# Substitutions in a minibinder against a Nannocystis desulfoferrodoxin family protein

The target is a desulfoferrodoxin family protein from Nannocystis.

Target sequence: MVTFYSQFVPGRFAPLQCDSTSERLSMMDAKTILSRRSFVTTSGAVAAVFVLPGCTDENAPSSPNPVNAEWESRAAELEATGEGIYTADDEMDLPGKGPTHVPLVTVAGKKVTVTTTHVMSVEADHFIQYHYVRDQADVIIAMQEYILGTDLDATMTFVIPEGTTRFTVYQYCNLHWTWKAEEQRVPA

Starting binder: QKLTKEERKERRKKYRKIYKEIIRAARAAGVKLSSSRLLQLKREPMEKYDAKRAARAEKEEEAQ

Structure prediction before any mutation:
Amino acid sequence: MVTFYSQFVPGRFAPLQCDSTSERLSMMDAKTILSRRSFVTTSGAVAAVFVLPGCTDENAPSSPNPVNAEWESRAAELEATGEGIYTADDEMDLPGKGPTHVPLVTVAGKKVTVTTTHVMSVEADHFIQYHYVRDQADVIIAMQEYILGTDLDATMTFVIPEGTTRFTVYQYCNLHWTWKAEEQRVPA
Amino acid sequence: QKLTKEERKERRKKYRKIYKEIIRAARAAGVKLSSSRLLQLKREPMEKYDAKRAARAEKEEEAQ
């Protein structure tokens, strides 16, 4: 099976950093996501052996988009917080939440408008904290943070980067976690 | 390990308790928290909860 890149997609990379114990301020731990997980996985000598079989290079995902390590790490954290990604077809423990959590995607030429029709409620502490977008190789190509009390709705626009052929939009709700829309194809 | 629906509900209750404590402390201090800061503050307590749950599940599996 050649869809092997699921394990290596540029996700996290972060060389090692340890907090000393201090913190609050120095703990911008979004950057700690640059931890060693995905990038320090070394292939032993045995791994080198199977390089030969038919695939000369591997299979690094094909994407012309640059990797933003901070976005990749943030998305991984959001998805870990909810223990996965919800969809309209698999609402898991949150039945009925799809209509207010699956992002709505409107494409006009190269401009994409993303809206998640959901409360942004200071009173209930309940809001959409992020939108983000992955391309055909799972590289994150856009990310928008929302601030409760400042952002009155969850709407993001982005321009489809050149060479992007497909993309998937995600949103993260502070109480109901990460949901994704169906993948969109970019017309040739 | 994939969580059952009941485990997801219980985990959500724990998360909401932690989240409310963070929000209450921020309001008492007059601080508005960004989304990234909220994620940062809940991280350790949730990792601790998840690790305890995973350890309990592993122990039960070994006992049988």

Every structure and every effect on binding described here comes from computation, not from experiment.

## Round 1: Arg12Ile and Ser34His

In the binder's first helix, Arg12 forms a salt bridge with target Asp93 and rests against target Leu94 and Trp177. Binder Ser34, in the loop between the helices, grazes target Glu145.

The variant is a much poorer predicted binder, with no reliable placement on the target. Isoleucine lacks arginine's charge and reach, a plausible cause, though the histidine may contribute. The starting design remains the baseline.

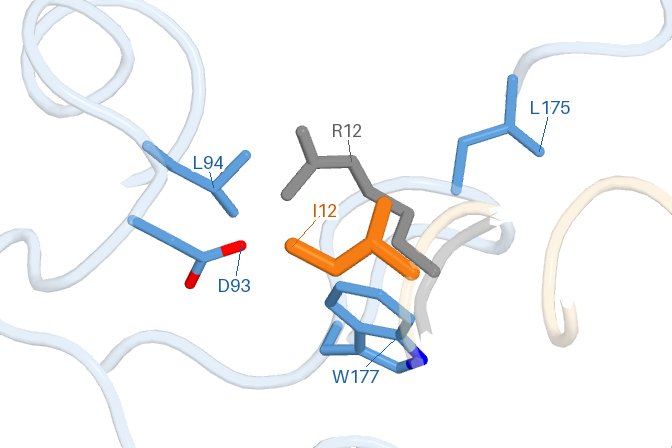
Arg12Ile overlaid on the baseline pose near target Asp93, Leu94 and Trp177, with the old side chain gray, the new one orange and target residues blue. Throughout, dashed lines are the polar contacts of just the one model drawn; only those that persist from model to model count as bonds in the text.

## Round 2: Arg8Gly, Arg11Gln and Leu41Arg

Binder Arg8 hydrogen-bonds to target Tyr86 and the backbone of Gly82 and Glu83, and lies against Met92 and Asp93. Binder Arg11 bonds to the backbone of target Thr81 and touches Glu83. Leu41, in the binder's second helix, has no lasting contact.

This combination badly underperforms in silico and is dropped. No dependable complex emerges, probably because both arginines are lost beside an acidic loop. Glycine may also loosen the helix.

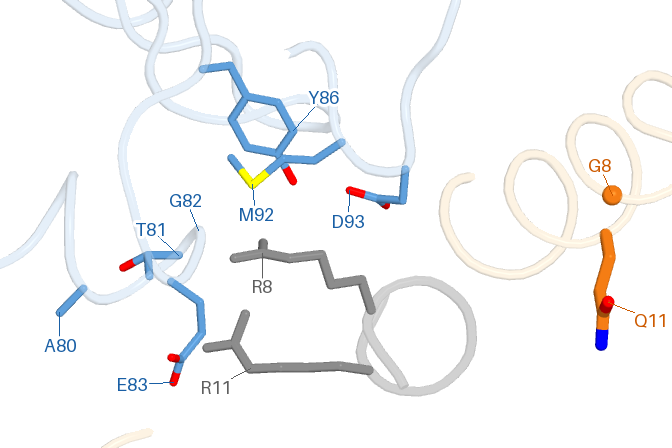
Arg8Gly and Arg11Gln overlaid on the baseline pose near target Thr81, Gly82, Glu83 and Tyr86.

## Round 3: Arg16Gln, Gln40Asn and Asp50Glu

Binder Arg16 hydrogen-bonds to target His176. On the second helix, Gln40 makes no consistent contact, and Asp50 sits near the similarly charged target Glu83.

The result is expected to be a far weaker binder and is set aside. Its binding mode is uncertain. A longer acid might crowd target Glu83, but the contacts do not identify the cause.

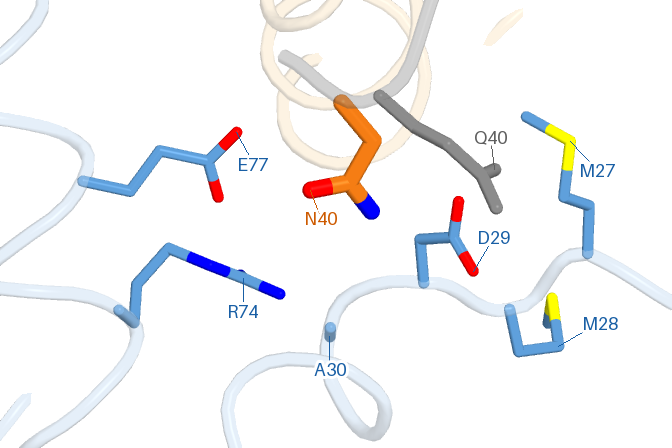
Gln40Asn overlaid on the baseline pose near target Met27, Asp29, Arg74 and Glu77.

## Round 4: Ser34His, Gln40Leu and Arg43Asn

Binder Ser34 only brushes target Glu145, and binder Gln40 has no regular partner. Binder Arg43 forms a salt bridge with target Glu77.

In silico, the variant falls far below the baseline, which stays. It has no convincing pose. Short, neutral asparagine cannot keep the salt bridge, although Ser34His, shared with round 1, is also a suspect.

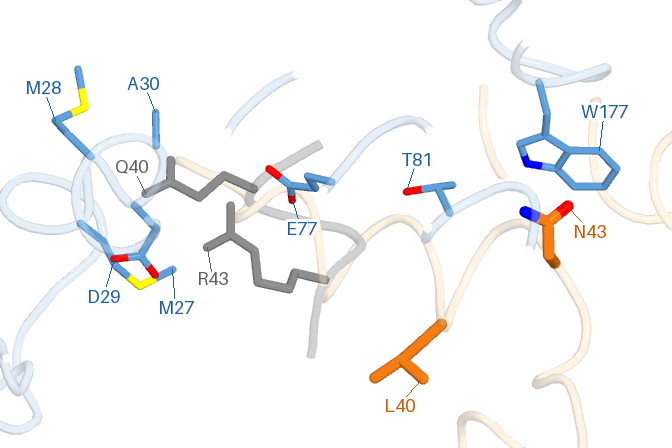
Gln40Leu and Arg43Asn overlaid on the baseline pose near target Glu77, Thr81 and Trp177.

## Round 5: Lys5Glu and Ser35Arg

Binder Lys5 lies against target Met92 and Asp93. Binder Ser35, at the start of the second helix, nestles among target Gln129, Tyr130 and Glu145, hydrogen-bonding to Gln129, Glu145 and the backbone of Tyr146.

The pair yields a much poorer predicted binder and is discarded. The model cannot place it with confidence. Arginine is probably too large for the serine's niche, and glutamate could repel target Asp93.

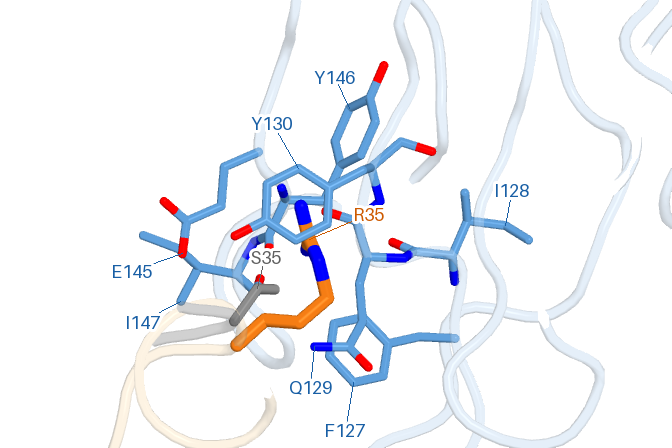
Ser35Arg overlaid on the baseline pose among target Gln129, Tyr130, Glu145 and Tyr146.

## Round 6: Leu39Ala and Arg43Tyr

Binder Leu39 covers a hydrophobic patch of target Leu78, Tyr130 and Tyr172. One turn along, binder Arg43 pairs with target Glu77.

Far weaker binding is expected, so the baseline holds. No trustworthy pose is found. Alanine would leave the patch underfilled and tyrosine would forfeit the charge pair, and either could be responsible.

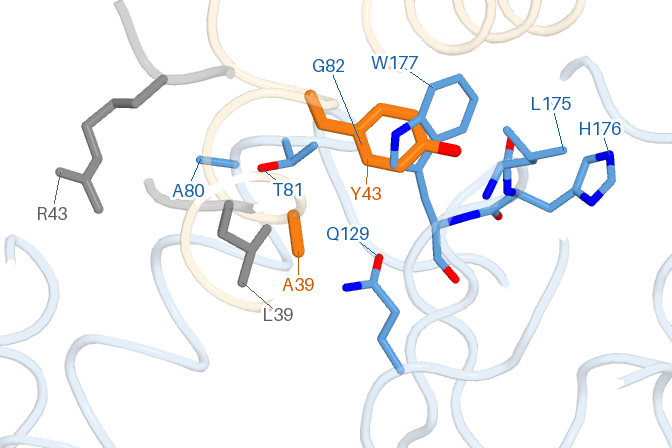
Leu39Ala and Arg43Tyr overlaid on the baseline pose near target Thr81, Gln129 and Trp177.

## Round 7: Tyr15Lys and Ser35Asp

Binder Tyr15 leans on target Trp177 and hydrogen-bonds to the backbone of Asn174. Binder Ser35 occupies its niche beside target Glu145.

This design underperforms by a wide margin in silico and is not kept. Its placement is unresolved. Aspartate would put negative charge next to target Glu145, a likely penalty, while lysine gives up the aromatic ring.

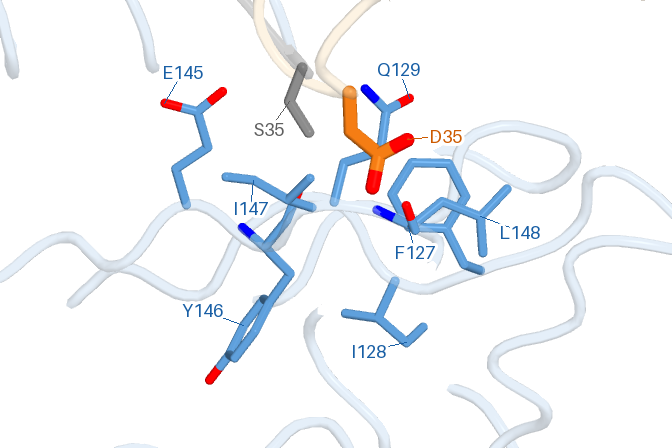
Ser35Asp overlaid on the baseline pose near target Gln129, Glu145 and Tyr146.

## Round 8: Ile23Phe and Lys32Gln

Ile23, on the binder's first helix, touches target Asp125. Lys32, in the binder's connecting loop, skims target Leu148, Gly149 and Thr150.

The variant is a better predicted binder and becomes the baseline, carrying both substitutions forward. Binder Phe23 keeps the Asp125 contact and also reaches target Leu148. Binder Gln32 settles against target Ile147 and hydrogen-bonds to Thr150 and the backbone of Leu148. Elsewhere, binder Arg8 gains a salt bridge with target Asp93, while binder Arg27 loses a bond to the backbone of target Val122. The larger ring and the amide both appear to engage the target loop more fully, so neither gets sole credit.

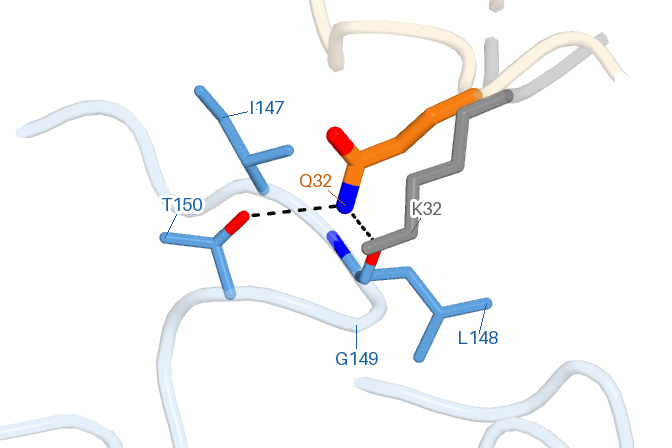
Lys32Gln beside target Ile147, Leu148, Gly149 and Thr150.

## Round 9: Lys5Pro, Arg16Gln and Tyr19Gln

In the new baseline, binder Lys5 touches target Asp93. Binder Arg16 rests on target Leu175 and bonds to His176, while binder Tyr19 bonds to target Gln129 and lies against Asn174.

This set outperforms the baseline in silico and replaces it, with all three substitutions kept. Binder Gln16 hydrogen-bonds to the backbone of target Leu175, and binder Gln19 to both backbone and side chain of target Asn174. Binder Pro5 has only a glancing contact with target Asp93.

The amides seem well matched to this loop's exposed polar groups. That may offset the loss of binder Arg8's salt bridge with target Asp93 and binder Lys42's bonds to target Glu77 and Thr81. Arg16Gln also featured in round 3, so its effect there may reflect the accompanying substitutions or the different baseline.

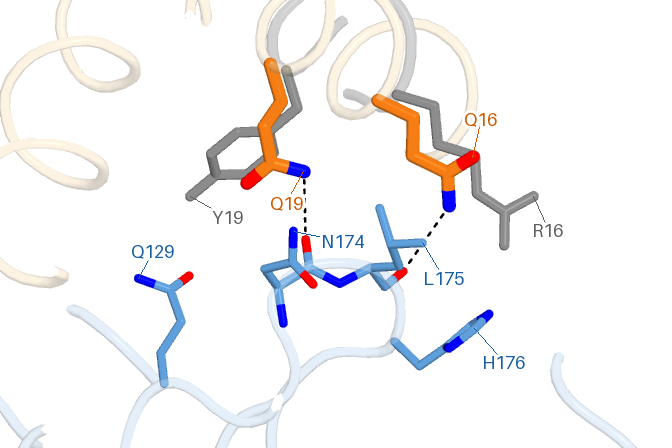
Tyr19Gln and Arg16Gln beside target Gln129, Asn174, Leu175 and His176.

## Round 10: Lys14Phe and Tyr15Gln

Binder Lys14 has no persistent contact. Binder Tyr15 now sits against target Thr81 and Trp177 and hydrogen-bonds to Tyr172.

The variant is a comparable predicted binder, and the baseline is retained. Binder Phe14 finds no partner, while binder Gln15 still touches target Trp177 and bonds to the backbone of Asn174. Binder Lys42 gains a bond to target Tyr172, but binder Gln19 loses one to target Asn174 and binder Arg53 loses its salt bridge with target Glu83. These changes seem to balance, suggesting that a ring at position 15 is dispensable.

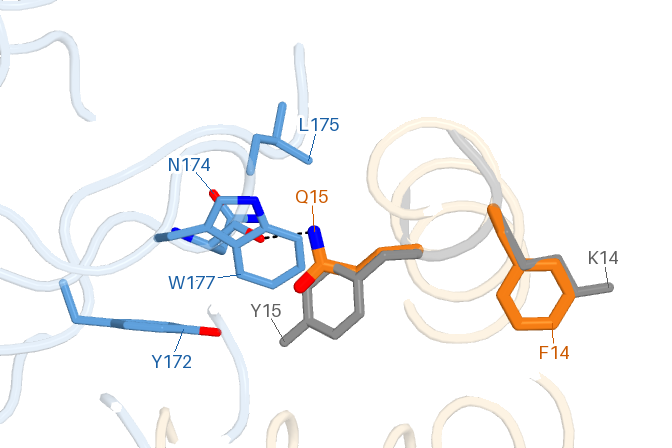
Tyr15Gln and Lys14Phe near target Tyr172, Asn174 and Trp177, with the baseline binder overlaid on the new pose.

## Round 11: Arg8Tyr, Ser35Thr and Leu38Phe

Binder Arg8 bonds to target Tyr86 and the Gly82 and Glu83 backbone. Binder Ser35 fits against target Gln129, Tyr130 and Glu145, and binder Leu38 rests on target Phe127.

A much weaker binder is expected, and the substitutions are dropped. No clear binding mode remains. Tyrosine cannot reproduce arginine's spread of hydrogen bonds, and extra bulk at positions 35 and 38 may hold the second helix off the target.

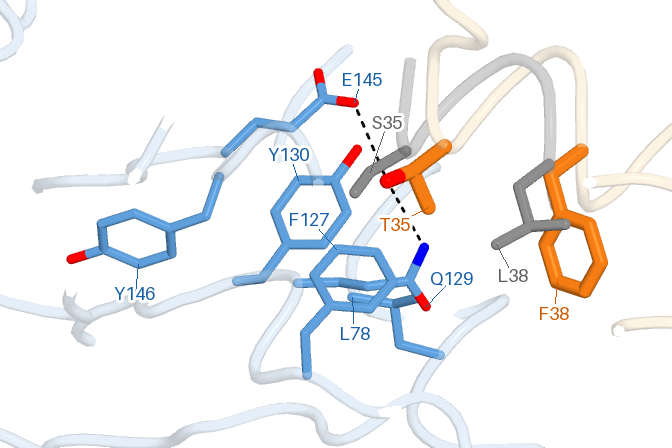
Ser35Thr and Leu38Phe near target Phe127, Gln129, Tyr130 and Glu145.

## Round 12: Val31Ile and Glu58Ala

Neither Val31, in the binder's loop, nor Glu58, late in its second helix, touches the target consistently.

Performance in silico is essentially unchanged, so the baseline stands. Binder Ile31 just reaches target Phe4, and binder Ala58 stays clear of the target. Both positions are probably too peripheral for these substitutions to matter.

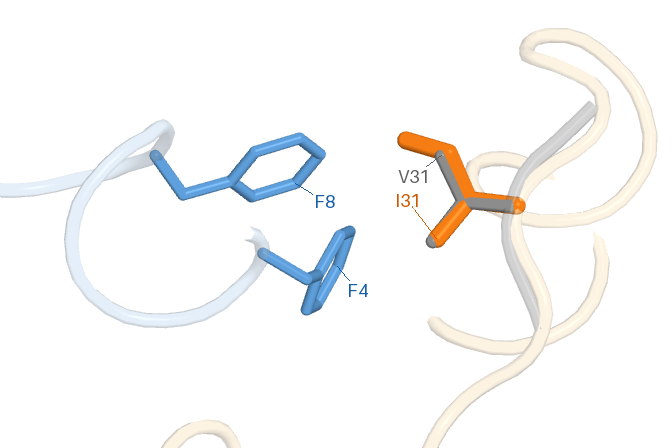
Val31Ile near target Phe4 and Phe8, with the baseline binder overlaid on the new pose.

## Round 13: Lys9Met, Gln32Ile and Arg43Glu

Binder Lys9 brushes target Asp93, and binder Gln32 bonds to target Leu148 and Thr150. Binder Arg43 pairs with target Glu77, though it also lies near the positive Arg74.

This is a far poorer predicted binder and goes no further. It lacks a reliable pose. Isoleucine cannot make the amide's hydrogen bonds, and glutamate would likely turn attraction to target Glu77 into repulsion.

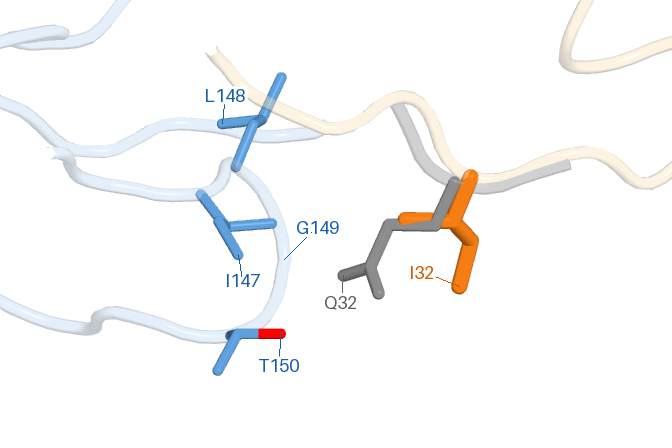
Gln32Ile overlaid on the baseline pose beside target Ile147, Leu148 and Thr150.

## Round 14: Leu3Arg, Arg12Lys and Leu38Arg

Binder Leu3 touches target Glu83, and binder Leu38 touches target Phe127. Binder Arg12 pairs with target Asp93 while lying on Leu94 and Trp177.

The variant strongly underperforms in silico and is not adopted. The binder shifts position, and its Arg3 has no stable partner. Binder Lys12 keeps target Asp93 and Trp177 but loses Leu94, while binder Arg38 stays on target Phe127 and adds a salt bridge with Asp125. Binder Arg8 trades its hydrogen bonds to target Gly82, Glu83 and Tyr86 for a salt bridge with Glu83. The new charge pairs apparently do not compensate for the lost fit.

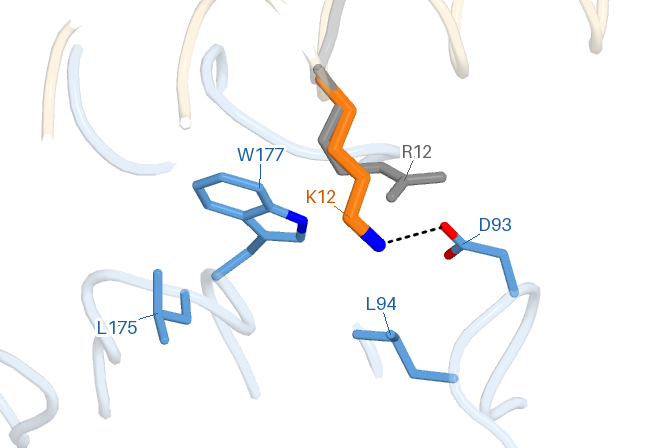
Arg12Lys near target Asp93, Leu94 and Trp177, with the baseline binder overlaid on the new pose.

## Round 15: Asp50Met and Glu60Arg

Binder Asp50 lies close to the like charge of target Glu83. Binder Glu60 makes no steady contact.

The pair gives a poorer predicted binder, leaving the baseline in place. Neither new side chain engages the target. The like-charge pairing disappears, but so do binder Arg8's contact with target Met92, binder Tyr15's bond to target Tyr172 and binder Gln16's bond to target Leu175. The local contacts do not explain these distant losses.

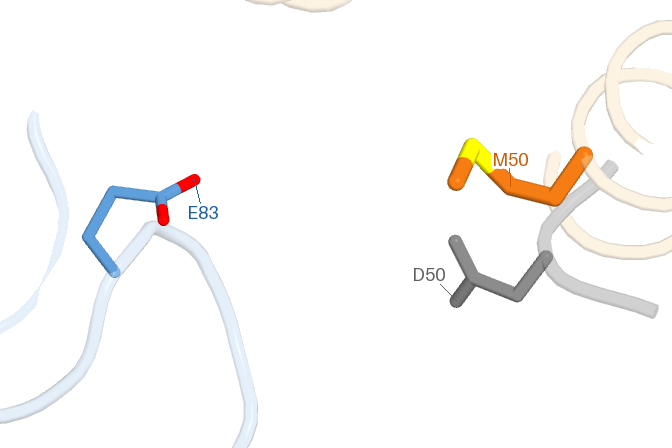
Asp50Met near target Glu83.

## Round 16: Arg11Phe, Tyr15Asn and Ser35Asn

Binder Arg11 bonds to the backbone of target Thr81 and forms a salt bridge with Glu83. Binder Tyr15 contacts target Thr81, Tyr172 and Trp177, and binder Ser35 sits between target Gln129 and Glu145.

The design is expected to bind much more weakly and is set aside. In a shifted pose, binder Phe11 moves onto target Trp177, which binder Asn15 also touches while bonding to the backbone of target Asn174. Binder Asn35 still bonds to target Gln129, Glu145 and Tyr146, and reaches Phe127. As in round 14, binder Arg8 swaps its hydrogen bonds for a salt bridge with target Glu83. Losing both arginines' hold on the target backbone may outweigh the new contacts.

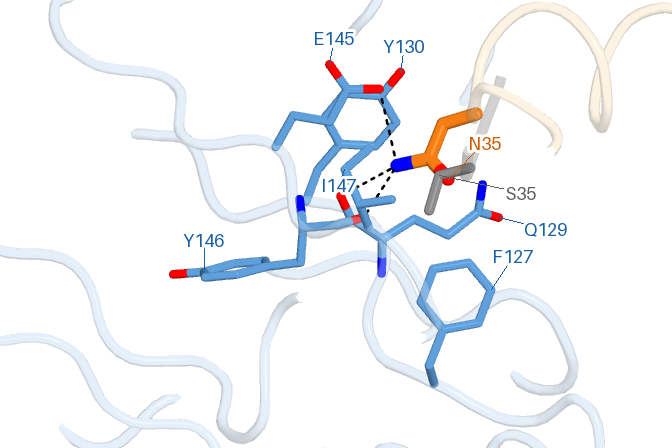
Ser35Asn among target Phe127, Gln129, Tyr130, Glu145 and Tyr146.

## Round 17: Tyr15Asn and Gln19Lys

Binder Tyr15 bonds to target Tyr172 and rests on Thr81 and Trp177. Binder Gln19 bonds to the backbone and side chain of target Asn174.

The variant is a much poorer predicted binder and is not carried forward. No credible pose results. Lysine can donate hydrogen bonds but cannot accept them as glutamine does, and asparagine may fill position 15 less well than tyrosine or glutamine.

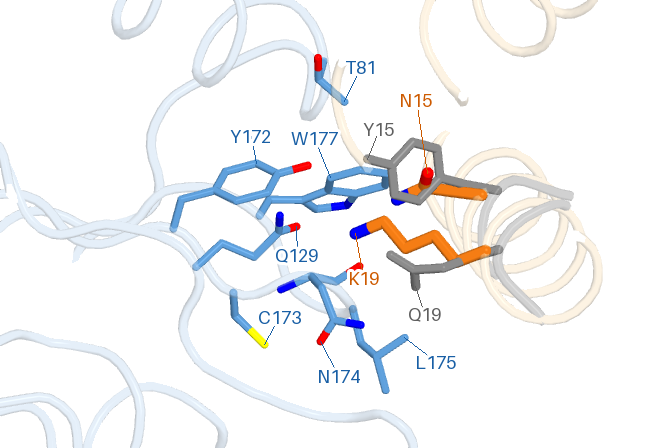
Gln19Lys and Tyr15Asn overlaid on the baseline pose near target Tyr172, Asn174 and Trp177.

## The resulting design

The best design is the round 9 baseline, carrying Lys5Pro, Arg16Gln, Tyr19Gln, Ile23Phe and Lys32Gln. It is a far better predicted binder than the start, and its interface is modelled with confidence.

Final binder: QKLTPEERKERRKKYQKIQKEIFRAARAAGVQLSSSRLLQLKREPMEKYDAKRAARAEKEEEAQ

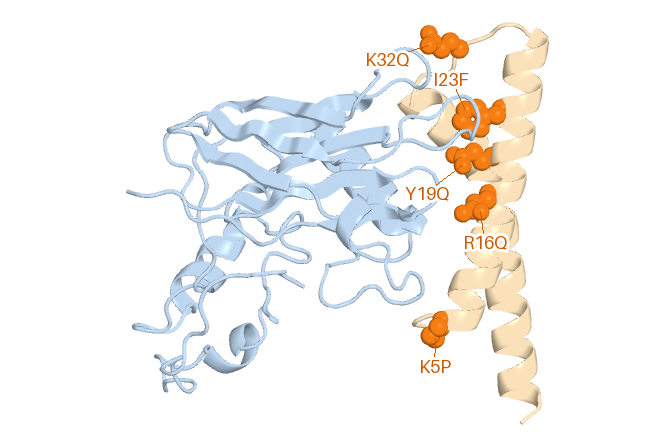
The final complex, with the target pale blue, the binder pale orange and side chains that differ from the start as orange spheres.

## What the target wants from a binder

Because substitutions were made in groups, preferences at single positions are inferences. On the binder's first helix, the predictions favor arginines at 8, 11 and 12, facing target Glu83, Asp93 and nearby backbone. Arg8's hydrogen bonds seem more valuable than a substitute salt bridge. Binder position 15 accepts tyrosine or glutamine against target Trp177. Glutamines at binder positions 16, 19 and 32 suit the target loops around Asn174 and Leu148, and binder Phe23 adds contact with Leu148, beside the salt bridge from binder Arg27 to target Asp125.

On the second helix, the predictions favor a small serine at 35, with the backbone of binder residues 35 and 36 bonded to the target's strands. They also favor leucines at 38 and 39 over target Phe127, Leu78, Tyr130 and Tyr172, and arginine at 43 opposite target Glu77.

They argue against combinations that replace these arginines, enlarge or charge binder Ser35, or remove the amides at 19 and 32. Adding a salt bridge or removing a like-charge pair does not ensure stronger predicted binding when the existing fit is disturbed.